Researcher: The target is a bacterial PAS domain S-box protein, with this sequence: MAEPALVFAEPSGVVRIWNSGAESLFGHPAAEAIGQTLDLIVPPDYRERHWAGYRAAMAASDGNIDHASFNIPALHRDGTVMRVEVRLLVLHDSRNRVAGAMAVFSADEETAPSLPRL

The starting minibinder is: DDSREIARVALLALEYMDEDGLLDDDDYEVVFKQFAKFLEENKITKSEVIRVIREDDFSEDVRRQVDEFLEKLQ

Backbone model:
């Protein structure tokens, strides 16, 4: 509960950094998460929408979505589905190509966030 | 706290991208500016970044690049 959940992924969606906050929030140890895609935390019935949104974010040429915040469903290792707030930072190189994405996650309370639901 | 951990993970991401050979020196500066803006919006100070760099096992290339960039901001 003390640390924020932080995940860094390649443009493809392969996880490369998974901190202790992400271990606590999603239940996956870093050793299991690194090298996997974000499917690890995406409920099966949301995966098409998630990847469409992720690819759109990666395709944005000027970083219009750099600090966007979203409320999305996420899958815990134990099979439960929870709502999380996500702050997404999409990183671009000097040629405006995507180099990777960092996400900050927090668990959402049942009393409803005001964030756009995706 | 949240600030230190966000800074630490941002620097780890920077190190990862640099180690994959995806970033040249110009890329490094552009990517770091994006992290710096994100850190500033989260009220993470230059001193905190320096402390994280010093306390964790970052590569000497990352340390040098971050130090050079932070000095340019002054």
């Amino acid at each position: 509960m003390a640390e924020p959940a932080l995940v860094f992924a390649e443009p493809s969606g392969v996880v490369r950094i998974w901190n202790s906050g992400a271990e606590s929030l999603f239940g996956h140890p870093a050793a299991e998460a690194i090298g996997q895609t974000l499917d690890l935390i995406v409920p099966p019935d949301y995966r098409e929408r998630h990847w469409a949104g992720y690819r759109a974010a990666m395709a944005a040429s000027d970083g219009n979505i750099d600090h966007a915040s979203f409320n999305i469903p996420a899958l815990h290792r134990d099979g439960t589905v929870m709502r999380v707030e996500v702050r997404l930072l999409v990183l671009h190189d000097s040629r405006n190509r995507v180099a990777g994405a960092m996400a900050v996650f927090s668990a959402d309370e049942e009393t409803a966030p005001s964030l756009p639901r995706l | 706290d949240d600030s230190r951990e966000i800074a630490r993970v941002a620097l780890l991401a920077l190190e990862y991208m640099d180690e994959d050979g995806l970033l040249d020196d110009d890329d490094y500066e552009v990517v770091f500016k994006q992290f710096a803006k994100f850190l500033e919006e989260n009220k993470i100070t230059k001193s905190e970044v320096i402390r994280v760099i010093r306390e964790d096992d970052f590569s000497e290339d990352v340390r040098r690049q971050v130090d050079e960039f932070l000095e340019k901001l002054q």

Modeller: All structures and effects on binding here come from computational prediction, not laboratory measurement.

Researcher: What happens if the binder takes Tyr16 to Met, Phe35 to Leu, Phe38 to Asp and Glu41 to Ile?

Modeller: Predicted affinity decreases sharply, and no reliable pose emerges. Originally, Tyr16 hydrogen-bonds to target Glu10 and Arg16, Glu41 bonds to target His67, and the phenylalanines cover target Leu89, Leu91 and Met102. Putting a charge against that greasy strand surface may be costly, but the mutations can't be separated.

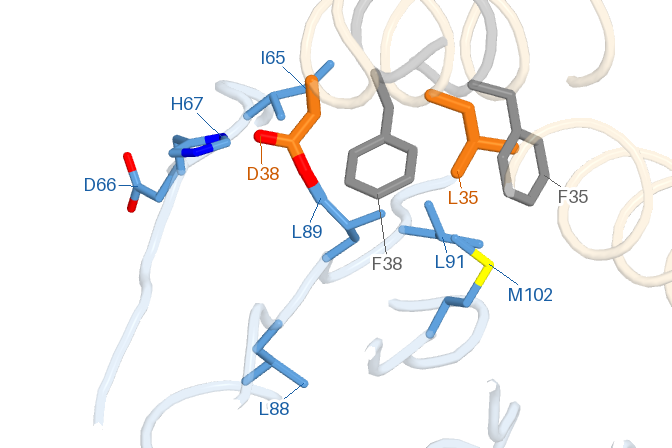
Phe38 to Asp and Phe35 to Leu near target His67, Leu89, Leu91 and Met102, with old side chains gray, new ones orange and target residues blue. Throughout, dashed lines are the polar contacts of just the one model drawn; the description keeps to bonds found in a majority of the models.

Researcher: What about Asp2 to Pro with Phe38 to Ala?

Modeller: The variant ranks about level with the start, which stays the current lead. Pro2 rests on target Pro4 as Asp2 does. Ala38 gives up target His67 and Met102 and only grazes Leu89, so the ring appears dispensable here, unless the proline offsets its loss.

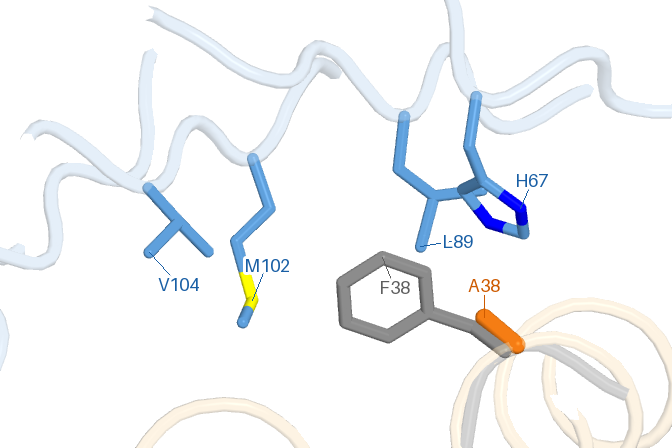
Phe38 to Ala beside target His67, Leu89 and Met102.

Researcher: And Asp2 to Glu, Glu5 to Lys, Ala10 to Lys and Phe38 to Met?

Modeller: That is expected to hurt badly, leaving no dependable pose. In the lead, Ala10 sits against target Met102, where a long, charged lysine may fit poorly. Lys5 might suit target Glu3 electrostatically, but any such benefit fails to rescue the set.

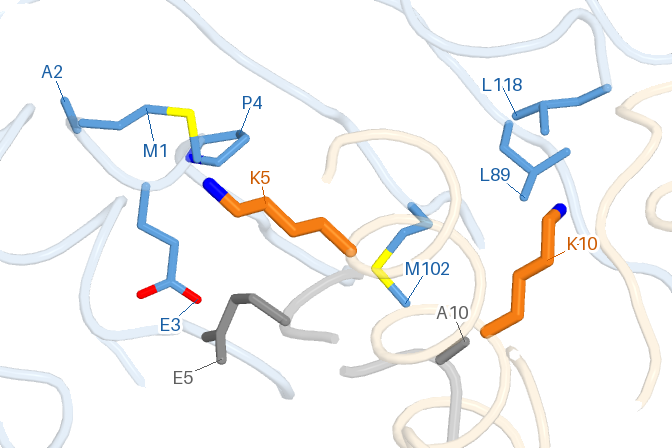
Glu5 to Lys and Ala10 to Lys with target Glu3, Pro4 and Met102.

Researcher: Suppose we take Glu5 to His, Val9 to Met, Asp20 to Arg and Val31 to Ile.

Modeller: Predicted affinity is essentially unchanged, so the lead stands. His5 trades a hydrogen bond with target Asn19 for one with Glu3, and Met9 reaches beyond target Leu6 to Val7, Ile17 and Met102. Arg20 removes a like charge near target Glu10, while Ile31 stays marginal. Binder Ile6 and Lys37 lose their packing, perhaps cancelling the gains.

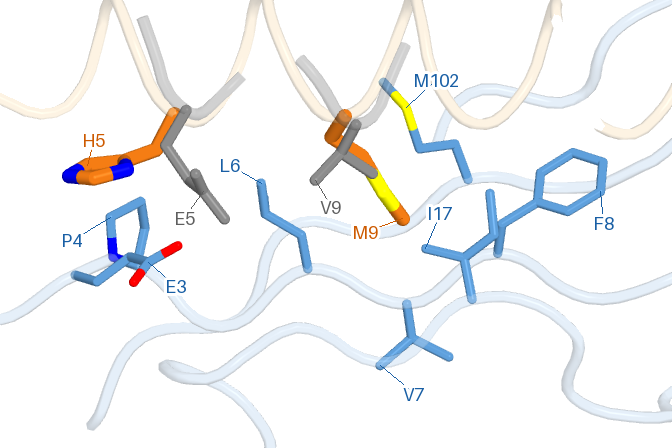
Val9 to Met and Glu5 to His among target Glu3, Leu6, Ile17 and Met102.

Researcher: How about Arg8 to Leu, Leu23 to Phe, Val31 to Thr and Phe38 to Thr?

Modeller: It ranks far lower, without a credible pose. Of these binder residues, only Phe38 has substantial target contact in the lead. Since alanine is tolerated there, lost bulk is an incomplete explanation; added polarity or disturbed binder folding could contribute.

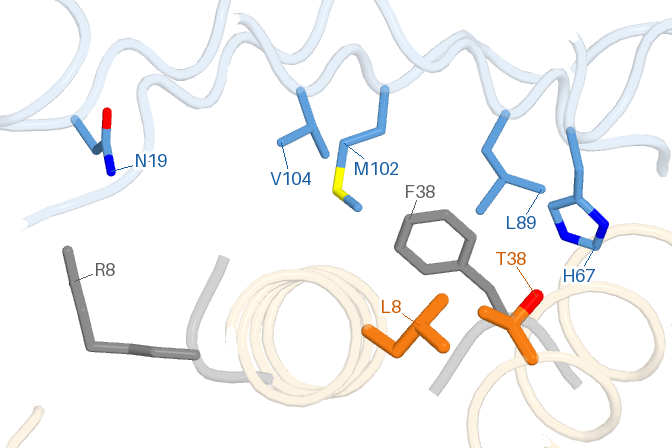
Phe38 to Thr and Arg8 to Leu, laid onto the earlier pose, near target Asn19, Leu89 and Met102.

Researcher: What do Asp2 to Pro, Ile6 to Leu, Tyr16 to Phe and Val30 to Ala do?

Modeller: Together they are expected to hurt. Phe16 keeps its packing against target Phe8 and Arg16 but, lacking the hydroxyl, loses the hydrogen bonds to Glu10 and Arg16 with nothing in return. That is a plausible cause, though Ala30 also loses target Asp93. Binder Leu6 still meets target Leu6, and Pro2 adds target Met1.

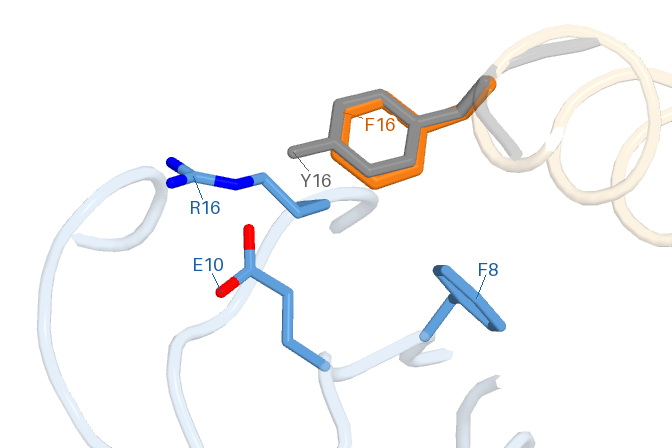
Tyr16 to Phe beside target Phe8, Glu10 and Arg16.

Researcher: And Ile6 to Met with Gln34 to Asn?

Modeller: Predicted affinity drops steeply, and the pose becomes uncertain. Gln34 lies against target Leu91 and His92 and hydrogen-bonds to the His92 backbone. Asparagine, one carbon shorter, may not reach, although Met6 could also disturb the packing on target Leu6.

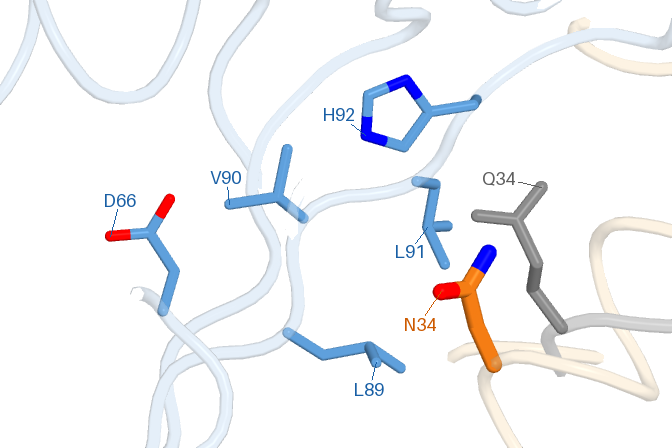
Gln34 to Asn near target Leu91 and His92.

Researcher: What if Glu5 to Ala comes with Glu41 to Asp?

Modeller: The pair ranks lower. Asp41 preserves the hydrogen bond and packing with target His67. Ala5 touches target Glu3 and Pro4 and removes a charge repulsion, but forfeits the bond to Asn19, which looks the likelier cost.

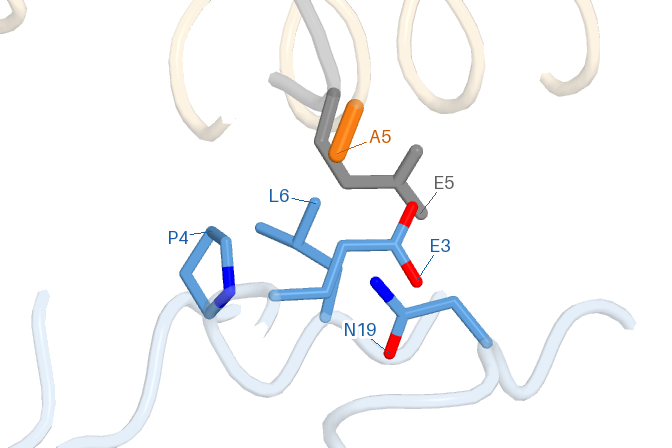
Glu5 to Ala with target Glu3, Pro4 and Asn19.

Researcher: How does Asp2 to Pro fare with Tyr16 to Trp?

Modeller: Predicted affinity increases, and this becomes the current lead. Trp16 lacks the tyrosine's hydrogen bonds but packs against target Glu10 as well as Phe8 and Arg16. Its broader ring may repay the lost bonds in a way phenylalanine cannot. Pro2 stays on target Pro4 and may suit the start of the first helix, so the credit could be shared.

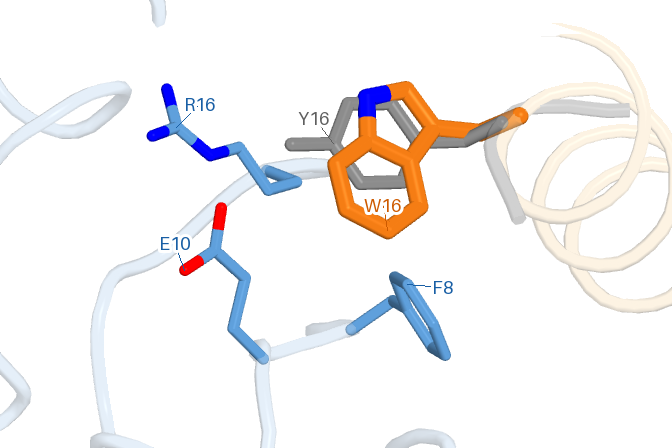
Tyr16 to Trp against target Phe8, Glu10 and Arg16.

Researcher: From that lead, what about Glu5 to Gln and Val31 to Asp?

Modeller: They are expected to hurt severely, and no trustworthy pose remains. Glutamine could in principle still bond to target Asn19. I suspect Asp31 more: the valine lies at the fringe of target Leu91, His92 and Asp93, so its replacement could put a negative charge near both a hydrophobic side chain and another acid.

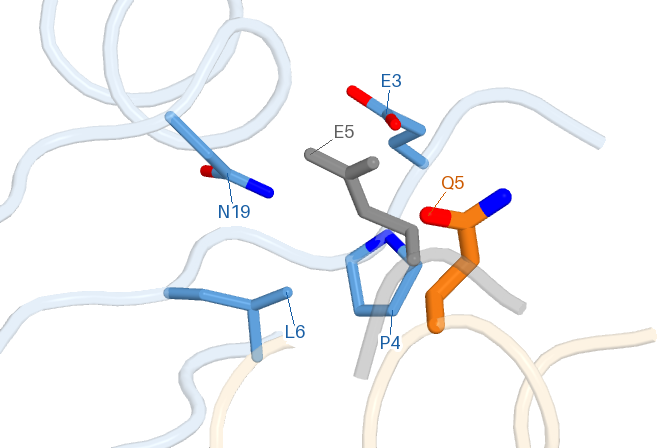
Glu5 to Gln near target Glu3, Pro4 and Asn19.

Researcher: And Glu5 to Ala, Arg8 to Lys, Lys37 to Gly and Arg54 to His?

Modeller: This variant ranks much lower. Ala5 again lacks the bond to target Asn19, Lys8 loses the arginine's faint contact there, and Gly37 leaves target His67. Position 54 has no steady target contact either way. These modest losses hardly explain the size of the drop; glycine may also destabilize the second helix.

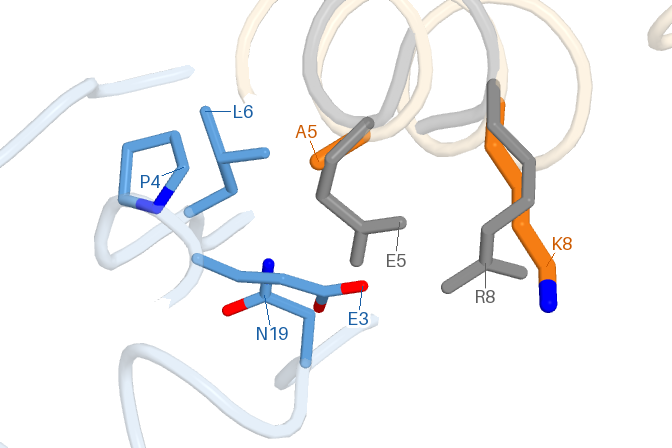
Glu5 to Ala and Arg8 to Lys near target Glu3 and Asn19.

Researcher: What comes of Ile6 to Leu, Gly21 to Tyr, Val30 to Ala and Ile44 to Val?

Modeller: The set is expected to help, and all four carry into the new lead. Tyr21 reaches from a binder loop to target Pro11 and Ala99, where glycine has no lasting contact. Binder Leu6 keeps target Leu6, Ala30 meets target Asp93 as well as Ser94, and Val44 stays off the interface. The added ring is the most evident gain, though it isn't isolated.

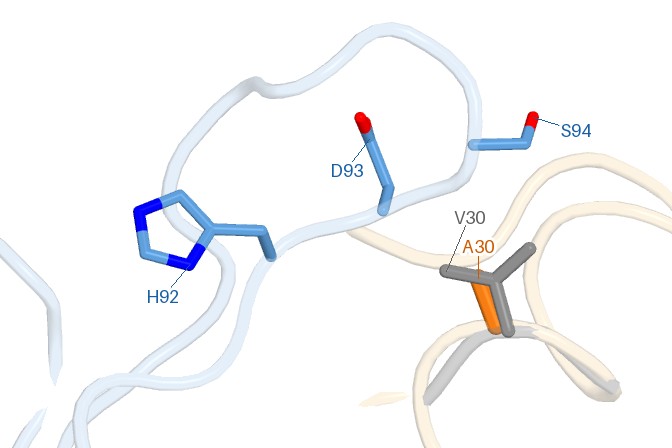
Val30 to Ala beside target Asp93 and Ser94.

Researcher: Next, Val9 to Tyr with Leu12 to Ile?

Modeller: Predicted affinity decreases. Tyr9 adds target Ile17 and Asn19 to its contact with Leu6, and Ile12 settles against target Ile17. However, binder Tyr21, Ala30 and Phe38 lose target Pro11, Asp93 and Met102, respectively. Extra bulk on the first helix may shift the rest of the interface.

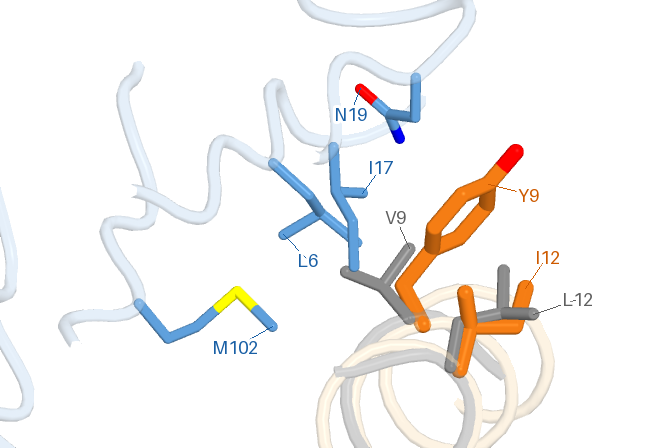
Val9 to Tyr and Leu12 to Ile near target Leu6, Ile17 and Asn19.

Researcher: What about Pro2 to Arg, Leu6 to Met, Asp27 to Glu and Phe38 to Leu?

Modeller: That ranks far below the lead and yields no convincing pose. Asp27 hydrogen-bonds to the side chain and backbone of target Ser94 and forms a salt bridge with Arg95, a geometry the longer glutamate might spoil. The other mutations all alter packing residues, and Met6 again accompanies a lost pose, so the cause is unresolved.

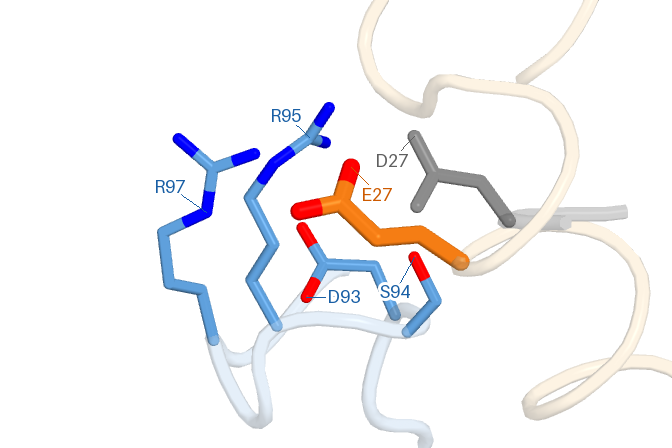
Asp27 to Glu, laid onto the earlier pose, near target Asp93, Ser94 and Arg95.

Researcher: And Ser3 to Arg, Glu5 to Ala, Met17 to Ile and Tyr21 to Arg?

Modeller: The combination is expected to hurt. Ala5 loses target Asn19 and Pro4, while Ile17 keeps target Phe8 and Ala99 but misses Leu91. Arg21 exchanges packing on target Pro11 for a hydrogen bond to the Val98 backbone, and Arg3 finds no stable partner.

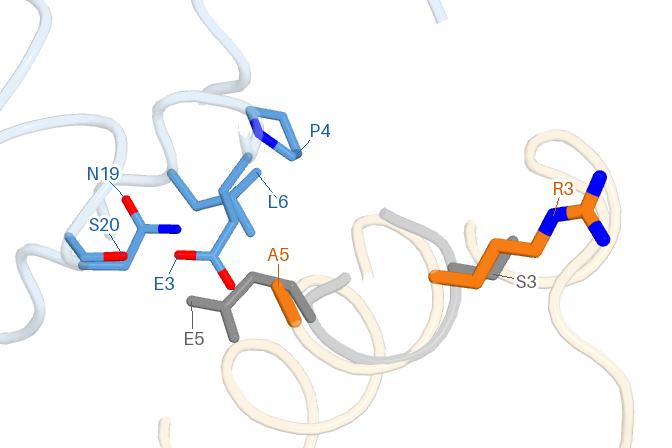
Glu5 to Ala and Ser3 to Arg near target Glu3, Pro4 and Asn19.

Researcher: What about only Glu5 to Ala and Met17 to Ile?

Modeller: This also ranks below the lead, so the arginines aren't needed for a decline. The contacts with target Asn19 and Leu91 disappear again, despite extra packing by binder Val9. Methionine's long, flexible chain probably spans target Phe8, Leu91 and Ala99 better than branched isoleucine, though Ala5 may account for the drop.

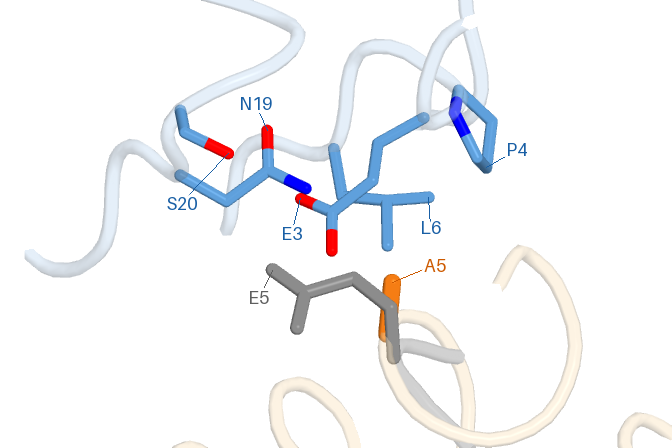
Glu5 to Ala beside target Glu3, Pro4 and Asn19.

Researcher: How do Ala13 to Met and Gln34 to Leu fare?

Modeller: Predicted affinity falls a long way, with no settled pose. Ala13 sits against target Phe8, possibly leaving little room for methionine. Leucine at 34 has no side-chain group that can hydrogen-bond to the target His92 backbone. Either could be responsible.

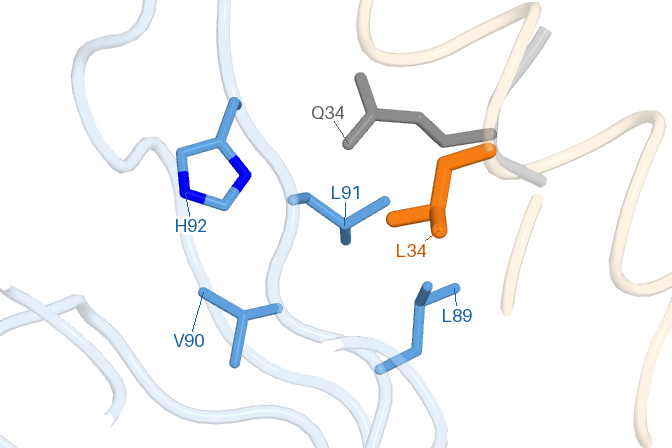
Gln34 to Leu, laid onto the earlier pose, beside target Leu91 and His92.

Researcher: And Phe35 to Leu with Phe69 to Leu?

Modeller: The variant ranks higher and becomes the current lead. Leu35 keeps target Leu91 but gives up Leu89 and Met102, while binder Asn42 regains a hydrogen bond to target Arg87. Position 69, in the fourth helix, has no steady target contact before or after. The contacts explain this only partly; smaller side chains may let the helices seat better.

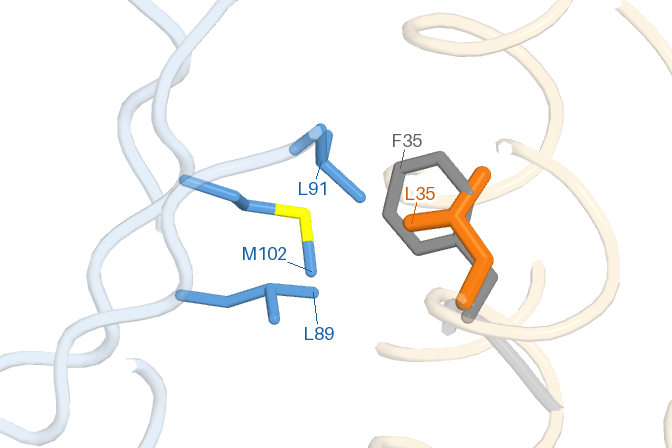
Phe35 to Leu near target Leu89, Leu91 and Met102.

Researcher: What happens with Leu12 to Tyr and Phe38 to Asp?

Modeller: Predicted affinity decreases greatly, and the binder adopts a different pose. Asp38 abandons the phenylalanine's patch of target Leu89, Met102 and Val104. Position 12, previously just brushing target Ile17, now meets Asp93 and Ser94 and bonds to the Ser94 backbone. A charge on the hydrophobic patch may drive the move, though Tyr12 could contribute.

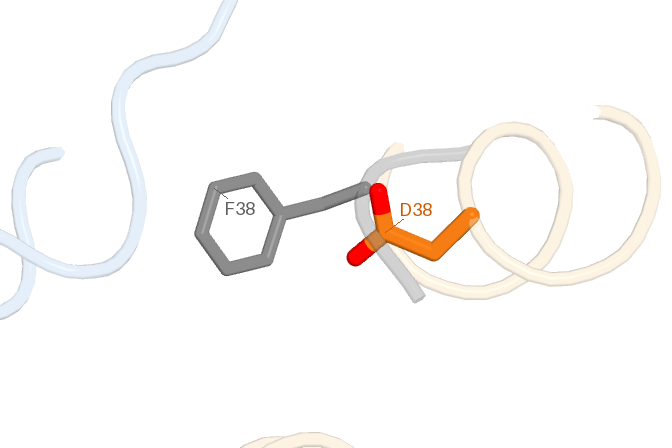
Phe38 to Asp, with the old binder laid onto the new pose and no target residue close enough to draw.

Researcher: Which design is best overall, and what does this target want?

Modeller: The best carries Asp2 to Pro, Ile6 to Leu, Tyr16 to Trp, Gly21 to Tyr, Val30 to Ala, Phe35 to Leu, Ile44 to Val and Phe69 to Leu. It ranks far above the start, with a confidently predicted interface.

Its sequence is: DPSRELARVALLALEWMDEDYLLDDDDYEAVFKQLAKFLEENKVTKSEVIRVIREDDFSEDVRRQVDELLEKLQ

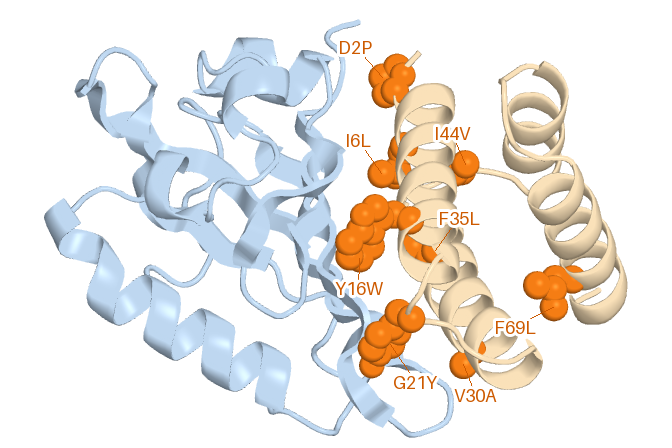
The whole final complex, with the target pale blue, the binder pale orange and side chains that differ from the start as orange spheres.

Modeller: The predictions favor two helices laying nonpolar side chains across the target's strands. On the first, Leu6 and Val9 meet target Leu6, small Ala10 and Ala13 fit against target Met102 and Phe8, and flexible Met17 reaches target Leu91. A broad Trp16 covers target Phe8, Glu10 and Arg16. On the second, Leu35 meets target Leu91 and Phe38 covers target Leu89, Met102 and Val104, although alanine is tolerated at 38 in one variant. Between the helices, Tyr21 ends up against target Ala99 and hydrogen-bonded to Asp93.

Around that center, the predictions favor polar side chains of suitable reach: binder Glu5 to target Asn19, Asp27 to target Ser94, Gln34 to the target His92 backbone, Glu41 to target His67 and Asn42 to target Arg87.

They disfavor variants with aspartate at binder positions 31 or 38, long side chains at 10 or 13, methionine at 6, alanine at 5, or a replacement for Gln34. Because every variant combines mutations, these preferences are inferences, and more contacts alone do not guarantee higher predicted affinity.